The target is the nucleotide exchange factor GrpE from an unclassified Planktothrix, possibly just one domain of the protein: MLSNILIKRQVTPIELEGNQPDFELCKVVDREIKPDQSPQTITKVVRQGFRVNNKLLRPIEVITSKLE

The starting design is a 94-residue minibinder: NRRRRIVRKTIKTAEKLAVKIDKMGNEGGHEQLFLLILVPLNDLKLALKKGKYKDAEEIVEEIKELKGKLSPKVANKIKKKVDKIEKLVEKLVN

Structure prediction before any mutation:
């Protein structure tokens, strides 16, 4: 019911391509130390982002890696 | 059990609130604010299904803040369902 309302109103989830944050679509809400991987890699999606009619309504909230 | 019943009732109330908001359309010129409320209502359902009750409490506070941006007449039309959701989520956190 709620998901049908969102679809009807042209509210669609943002889907990430790959594991690198697109800063036009993502908001980094935290960072975590992952010394064995590249920095600024998405390690977790905390909240779905949404568009309405292809315009950003709410960004994806992500956690990204850092070396130290 | 009691927790599962509270979760189901909270989700049902959130669904009813979403239907009411959808029927209000652009009432008071608030179509964009209504969309901004519908999205955290979806987050609330997801958090409740995952047992993330402290997250659900934070989402309820976000919904209350957005409701406060509505005109008083429009906000009053959704007040009862928002208050009910708040009380039910509070029971899940305790």
């Amino acid at each position: 019911m709620l998901s049908n309302i969102l679809i009807k109103r042209q509210v669609t989830p943002i889907e990430l391509e790959g594991n690198q944050p697109d800063f036009e679509l993502c908001k980094v809400v935290d960072r975590e130390i992952k010394p064995d991987q590249s920095p600024q890699t998405i390690t977790k999606v905390v909240r779905q982002g949404f568009r309405v009619n292809n315009k950003l309504l709410r960004p994806i909230e992500v956690i990204t890696s850092k070396l130290e | 059990n009691r927790r599962r019943r509270i979760v189901r009732k909270t989700i049902k109330t959130a669904e009813k609130l979403a239907v009411k908001i959808d029927k209000m359309g652009n009432e008071g010129g608030h179509e964009q604010l209504f969309l901004l409320i519908l999205v955290p209502l979806n987050d609330l359902k997801l958090a409740l299904k995952k047992g993330k009750y402290k997250d659900a409490e934070e989402i309820v506070e976000e919904i209350k803040e957005l409701k406060g941006k509505l005109s008083p007449k429009v906000a009053n039309k959704i007040k009862k369902k928002v208050d009910k959701i708040e009380k039910l989520v509070e029971k899940l956190v305790n």

The site on the target combines Met1 and an adjoining helix, carrying Leu2, Ile5, Leu6, Lys8 and Arg9, with strands carrying Val11, Arg47, Phe50, Val52, Leu57 and Arg58. The binder meets this mix of hydrophobic and positively charged residues mainly with its first two helices. All structures and binding effects described here are computer predictions, not laboratory measurements.

If the binder takes on tyrosine in place of Glu15, its engagement with the target will likely be preserved. The glutamate touches the target's Leu2 and hydrogen-bonds to its backbone. The ring gives up that bond but lies against both Met1 and Leu2, apparently an even trade. The working design, the best so far, keeps Glu15.

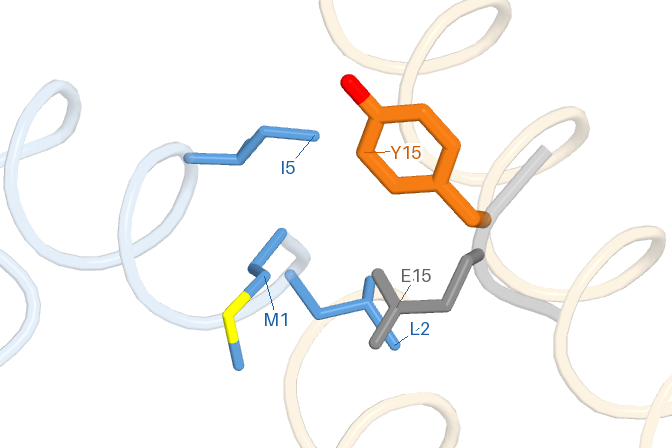
Tyrosine in place of Glu15 near the target's Met1, Leu2 and Ile5, with the old side chain gray, the new one orange and target residues blue. Here and below, any dashes link polar atoms that lie close in one sampled model; the text goes by what most predictions agree on, which may be fewer bonds.

From what the model says, phenylalanine in place of Leu38 likely has little effect on binding. The leucine on the second helix only grazes the target's Leu2, Ile5 and Leu6, while the ring settles against Leu2 and Ile5. The closer contact brings no evident gain, and Leu38 stays.

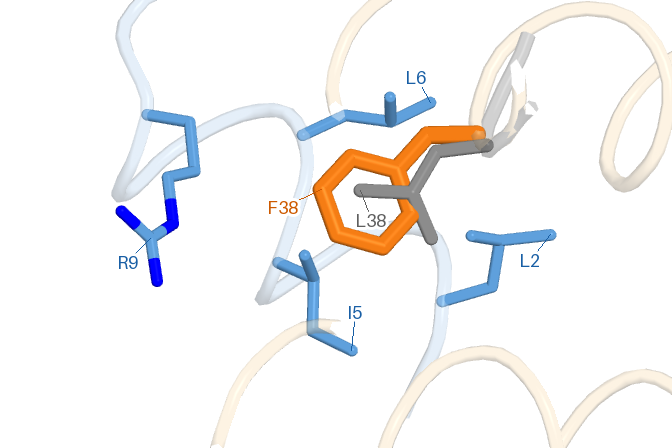
Phenylalanine in place of Leu38, with the target's Leu2, Ile5, Leu6 and Arg9.

A mutant with alanine in place of Leu35, isoleucine in place of Leu36 and lysine in place of Leu38 is predicted to perform worse than the working design. Leu35 normally rests against the target's Arg9, Val52 and Leu57, and Leu36 against Leu57. The mutant cannot be placed reliably on the target. Lost hydrophobic contact is a plausible cause, though no single swap can be blamed.

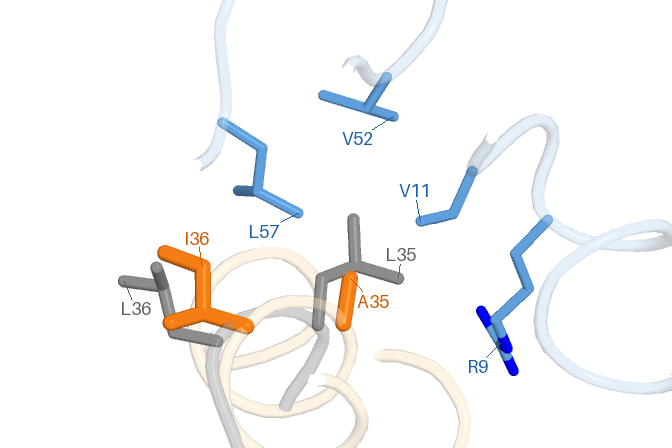
Alanine in place of Leu35 and isoleucine in place of Leu36, overlaid on the earlier pose beside the target's Arg9, Val11, Val52 and Leu57.

On this prediction, glutamate in place of Asp22, isoleucine in place of Val39 and arginine in place of Glu62 would together make binding weaker. Asp22 forms salt bridges with the target's Lys8 and Arg9, Val39 meets Phe50 and Arg58, and Glu62 pairs with Arg47. The mutant's position is uncertain, so repulsion between the new arginine and Arg47 is only one possible explanation.

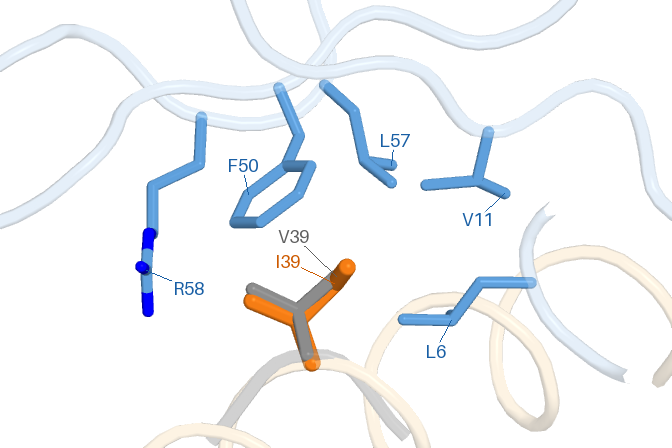
Isoleucine in place of Val39, with the target's Leu6, Val11, Phe50, Leu57 and Arg58.

When introduced into this binder, aspartate in place of Glu31 has no clear effect on predicted binding. The shorter acid loses the salt bridge to the target's Arg9 and finds no lasting partner, which suggests that this bridge is dispensable. The working design is unchanged.

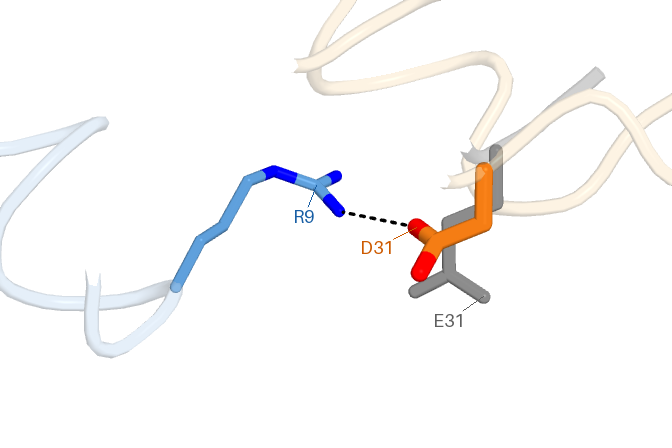
Aspartate in place of Glu31, with the target's Arg9.

With leucine in place of Asn42, the interface is expected to become stronger. The asparagine holds a polar amide against the target's Leu2 and Leu6. Leucine, similar in size but nonpolar, rests on Leu6, and the binder's Leu38 now does too. A better match to this greasy surface probably explains the gain. Leu42 joins the working design.

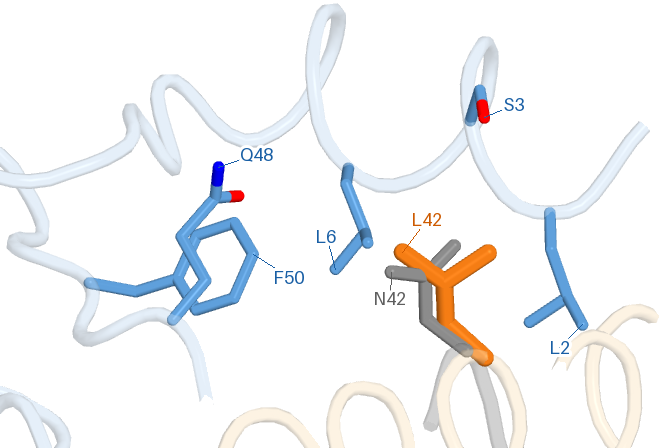
Leucine in place of Asn42, with the target's Leu2, Ser3, Leu6, Gln48 and Phe50.

If the binder takes on glutamate in place of Asp22, alanine in place of Leu41 and arginine in place of Glu62, its engagement will likely be severely impaired. These swaps disturb the binder's contacts with the target's Lys8 and Arg9, with Leu2, and with Arg47, respectively. No dependable complex emerges, and their separate costs are unknown.

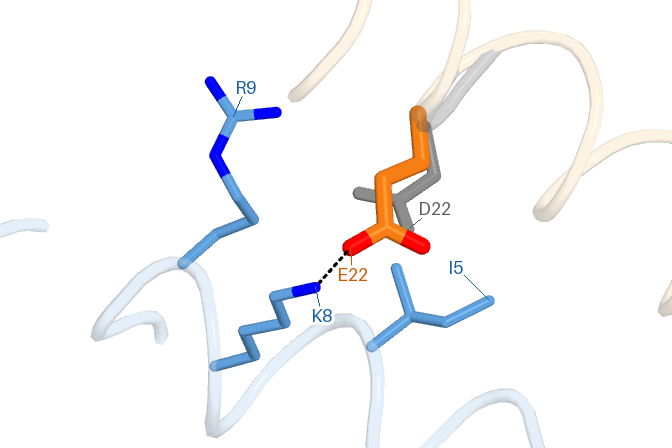
Glutamate in place of Asp22, with the target's Ile5, Lys8 and Arg9.

From what the model says, combining phenylalanine in place of Leu41, lysine in place of Leu46 and valine in place of Ile59 likely enhances binding. Phe41 takes over the leucine's contact with the target's Leu2, while positions 46 and 59 make no stable contact before or after. The binder's Leu42 gains the target's Phe50, and its Ala18 lets go of Leu2. The credit cannot be assigned to one swap, and all three enter the working design.

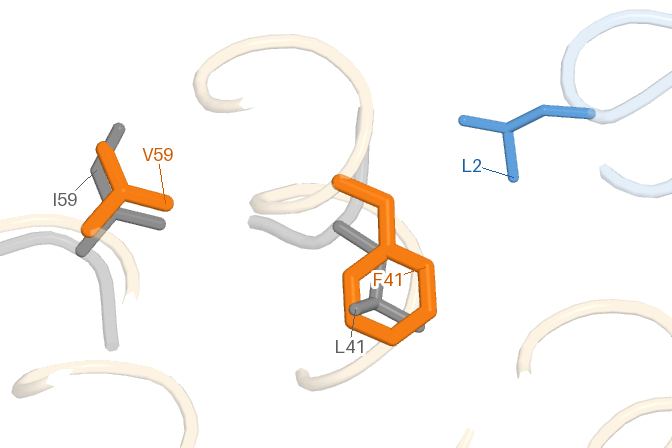
Phenylalanine in place of Leu41 and valine in place of Ile59, with the target's Leu2.

The mutant with tyrosine in place of Phe41 is predicted to perform worse than the working design. Only a hydroxyl is added, yet the ring now just brushes the target's Leu2. A polar tip seems poorly suited to this hydrophobic contact, and Phe41 stays.

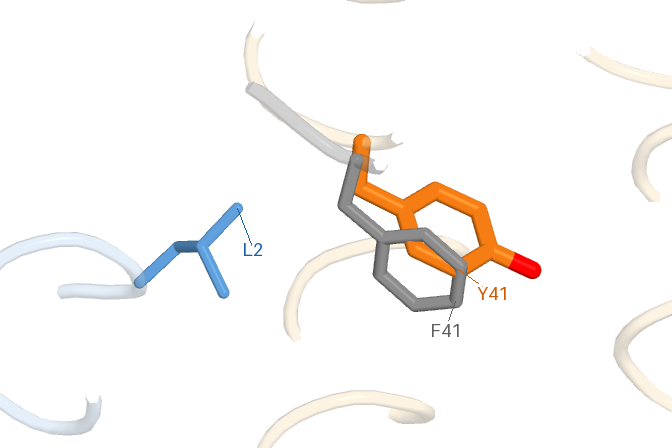
Tyrosine in place of Phe41, with the target's Leu2.

On this prediction, tyrosine in place of Asp22 would make binding much weaker. Besides its salt bridges, the aspartate on the first helix touches the target's Ile5 and makes a backbone hydrogen bond with Arg9. The mutant has no trustworthy placement. The swap removes a charge and adds bulk, and either might be responsible.

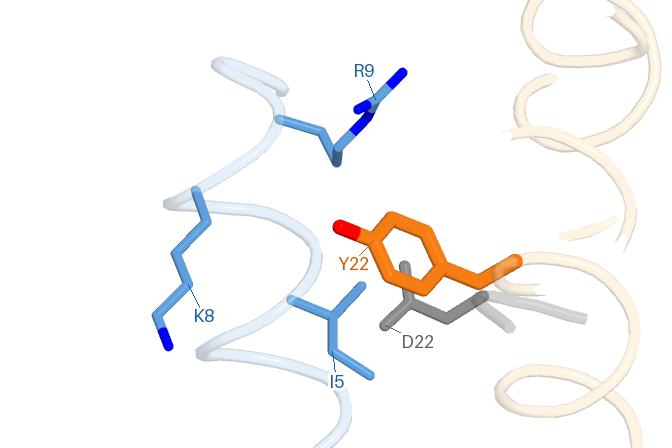
Tyrosine in place of Asp22, with the target's Ile5, Lys8 and Arg9.

When introduced into this binder, glutamine in place of Leu42 impairs predicted binding. It retains the target's Leu2 and Leu6 but loses Phe50. Both amides tried here fare worse than leucine, which points to a preference for a nonpolar side chain.

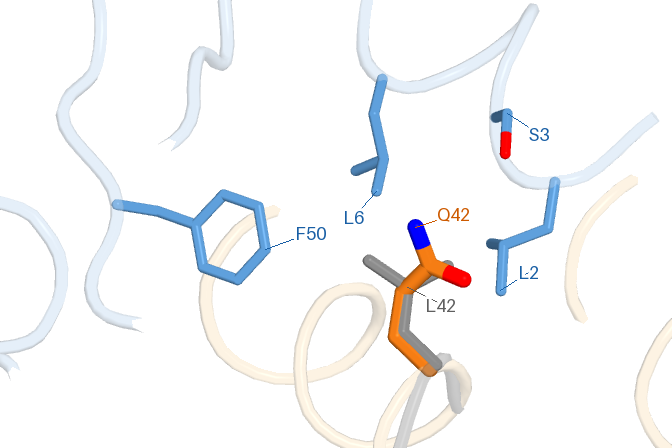
Glutamine in place of Leu42, with the target's Leu2, Ser3, Leu6 and Phe50.

With proline in place of Glu31, glutamate in place of Pro40 and phenylalanine in place of Asp43, the interface is expected to become far weaker. Glu40 takes over the salt bridges that Asp43 made with the target's Arg47 and Arg58, and Phe43 lies against those arginines, Gln48 and Phe50. However, Pro31 loses the bridge to Arg9, and the binder's Val39 and Leu42 lose Arg58 and Leu2, respectively. The contacts alone do not explain so large a drop.

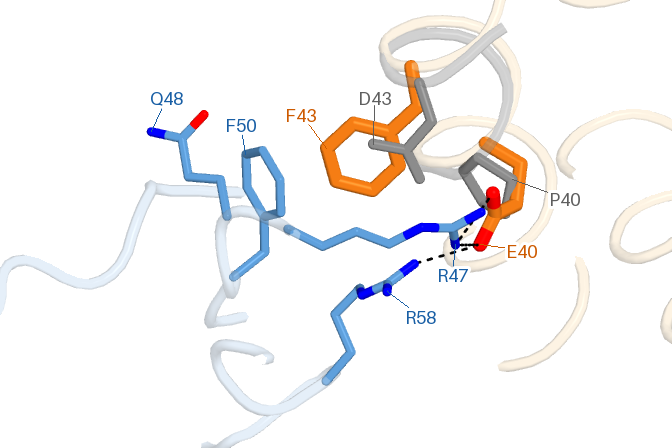
Phenylalanine in place of Asp43 and glutamate in place of Pro40, with the target's Arg47, Gln48, Phe50 and Arg58.

If the binder takes on glutamate in place of Leu36, its engagement will likely be preserved. Both side chains touch the target's Leu57, so the carbon stem of glutamate may be enough for this contact. The working design keeps Leu36.

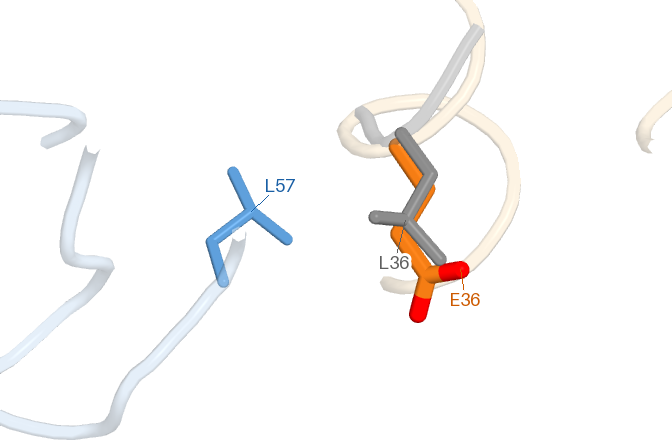
Glutamate in place of Leu36, with the target's Leu57.

From what the model says, tyrosine in place of Leu42, together with aspartate in place of Ser71 and asparagine in place of Lys87, likely diminishes binding. Tyr42 keeps the target's Phe50 but trades Leu2 and Leu6 for Gln48. The other two positions have no regular contact with the target, making the tyrosine the natural suspect, though it is not tested alone.

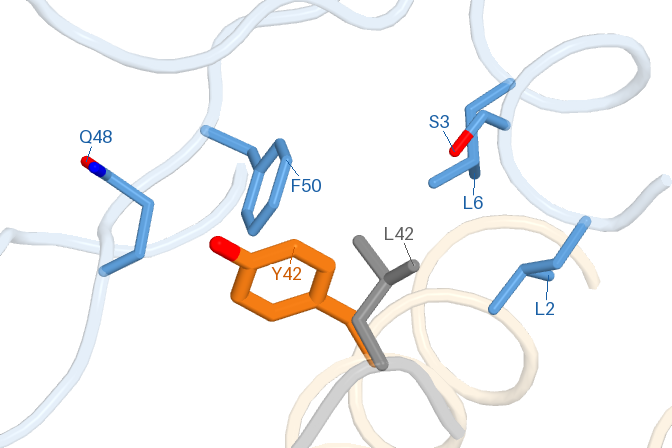
Tyrosine in place of Leu42, with the target's Leu2, Ser3, Leu6, Gln48 and Phe50.

The mutant with tryptophan in place of Pro40 is predicted to perform far better than the working design. Proline hardly reaches the target's Arg58, whereas the indole lies against both Arg47 and Arg58. Broad aromatic rings suit arginine's flat, charged tip, and removing a proline may also steady the helix. The binder's Leu36 gains Arg58, and its Leu38 and Glu15 gain contact with Leu2, although Glu62 loses its bridge to Arg47. Trp40 joins the working design.

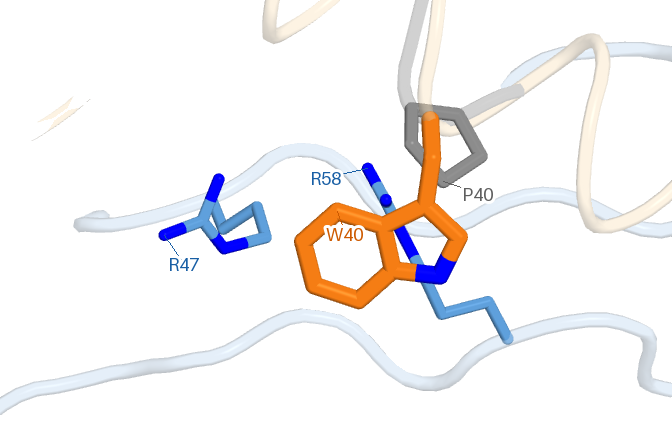
Tryptophan in place of Pro40, with the target's Arg47 and Arg58.

On this prediction, alanine in place of Leu35, now on its own, would make binding weaker. The leucine spans the target's Arg9, Val11 and Val52, while alanine touches only Leu57. The binder's Glu31 also loses Arg9, and its Leu38 loses Leu6. A methyl group appears too small to fill this spot, and Leu35 stays.

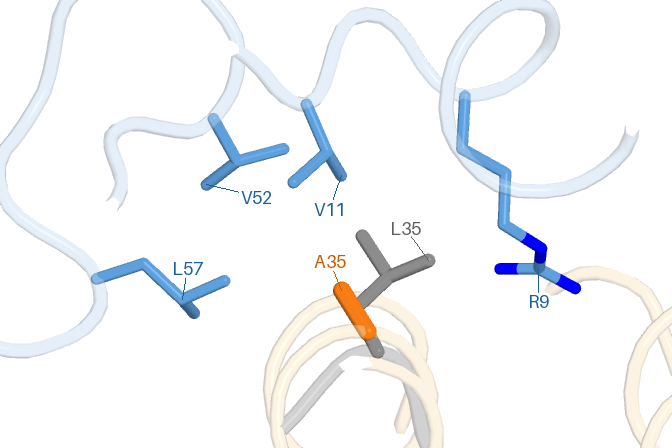
Alanine in place of Leu35, with the target's Arg9, Val11, Val52 and Leu57.

When introduced into this binder, asparagine in place of Asp22 leaves predicted binding about the same. The salt bridges vanish, but the amide hydrogen-bonds to the target's Arg9, and the Ile5 contact and backbone hydrogen bond persist. Set beside the tyrosine mutant, this suggests that compact size and hydrogen bonding matter more here than charge. Asp22 is retained.

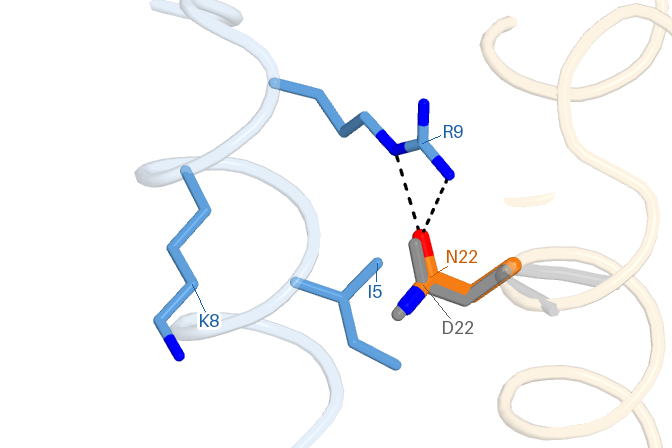
Asparagine in place of Asp22, with the target's Ile5, Lys8 and Arg9.

The best design overall carries Trp40, Phe41, Leu42, Lys46 and Val59, and is predicted to bind far better than the starting design, with a confidently modelled interface: NRRRRIVRKTIKTAEKLAVKIDKMGNEGGHEQLFLLILVWFLDLKKALKKGKYKDAEEVVEEIKELKGKLSPKVANKIKKKVDKIEKLVEKLVN

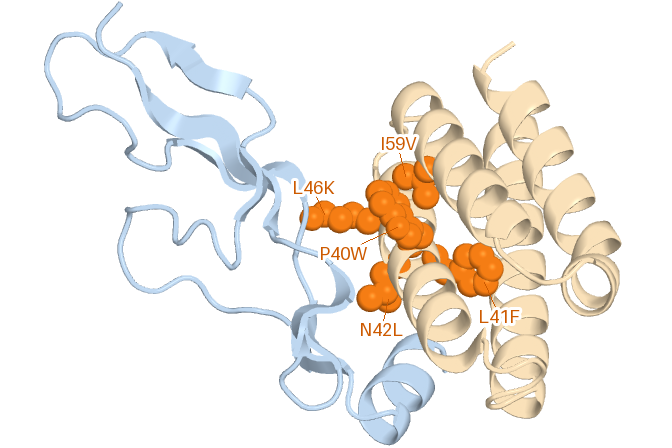
The final complex, with the target pale blue, the binder pale orange and the side chains that differ from the start as orange spheres.

For this target, the predictions favor a binder whose second helix presents a hydrophobic face: leucine at 35 against the target's Arg9, Val11 and Val52, phenylalanine at 41 against Leu2, and leucine at 42 across Leu2, Leu6 and Phe50. Above all, they favor tryptophan at 40, against Arg47 and Arg58. The binder's Val39 and Asp43 also contact this region, the latter through salt bridges, though neither is tested alone. On the first helix, position 22 is best given a compact polar side chain, aspartate or asparagine, facing the target's Arg9. Binder positions 15, 31, 36 and 38 each tolerate the single swap tried. The modelled results argue against bulk at 22, alanine at 35, a ring hydroxyl at 41 and polar amides at 42.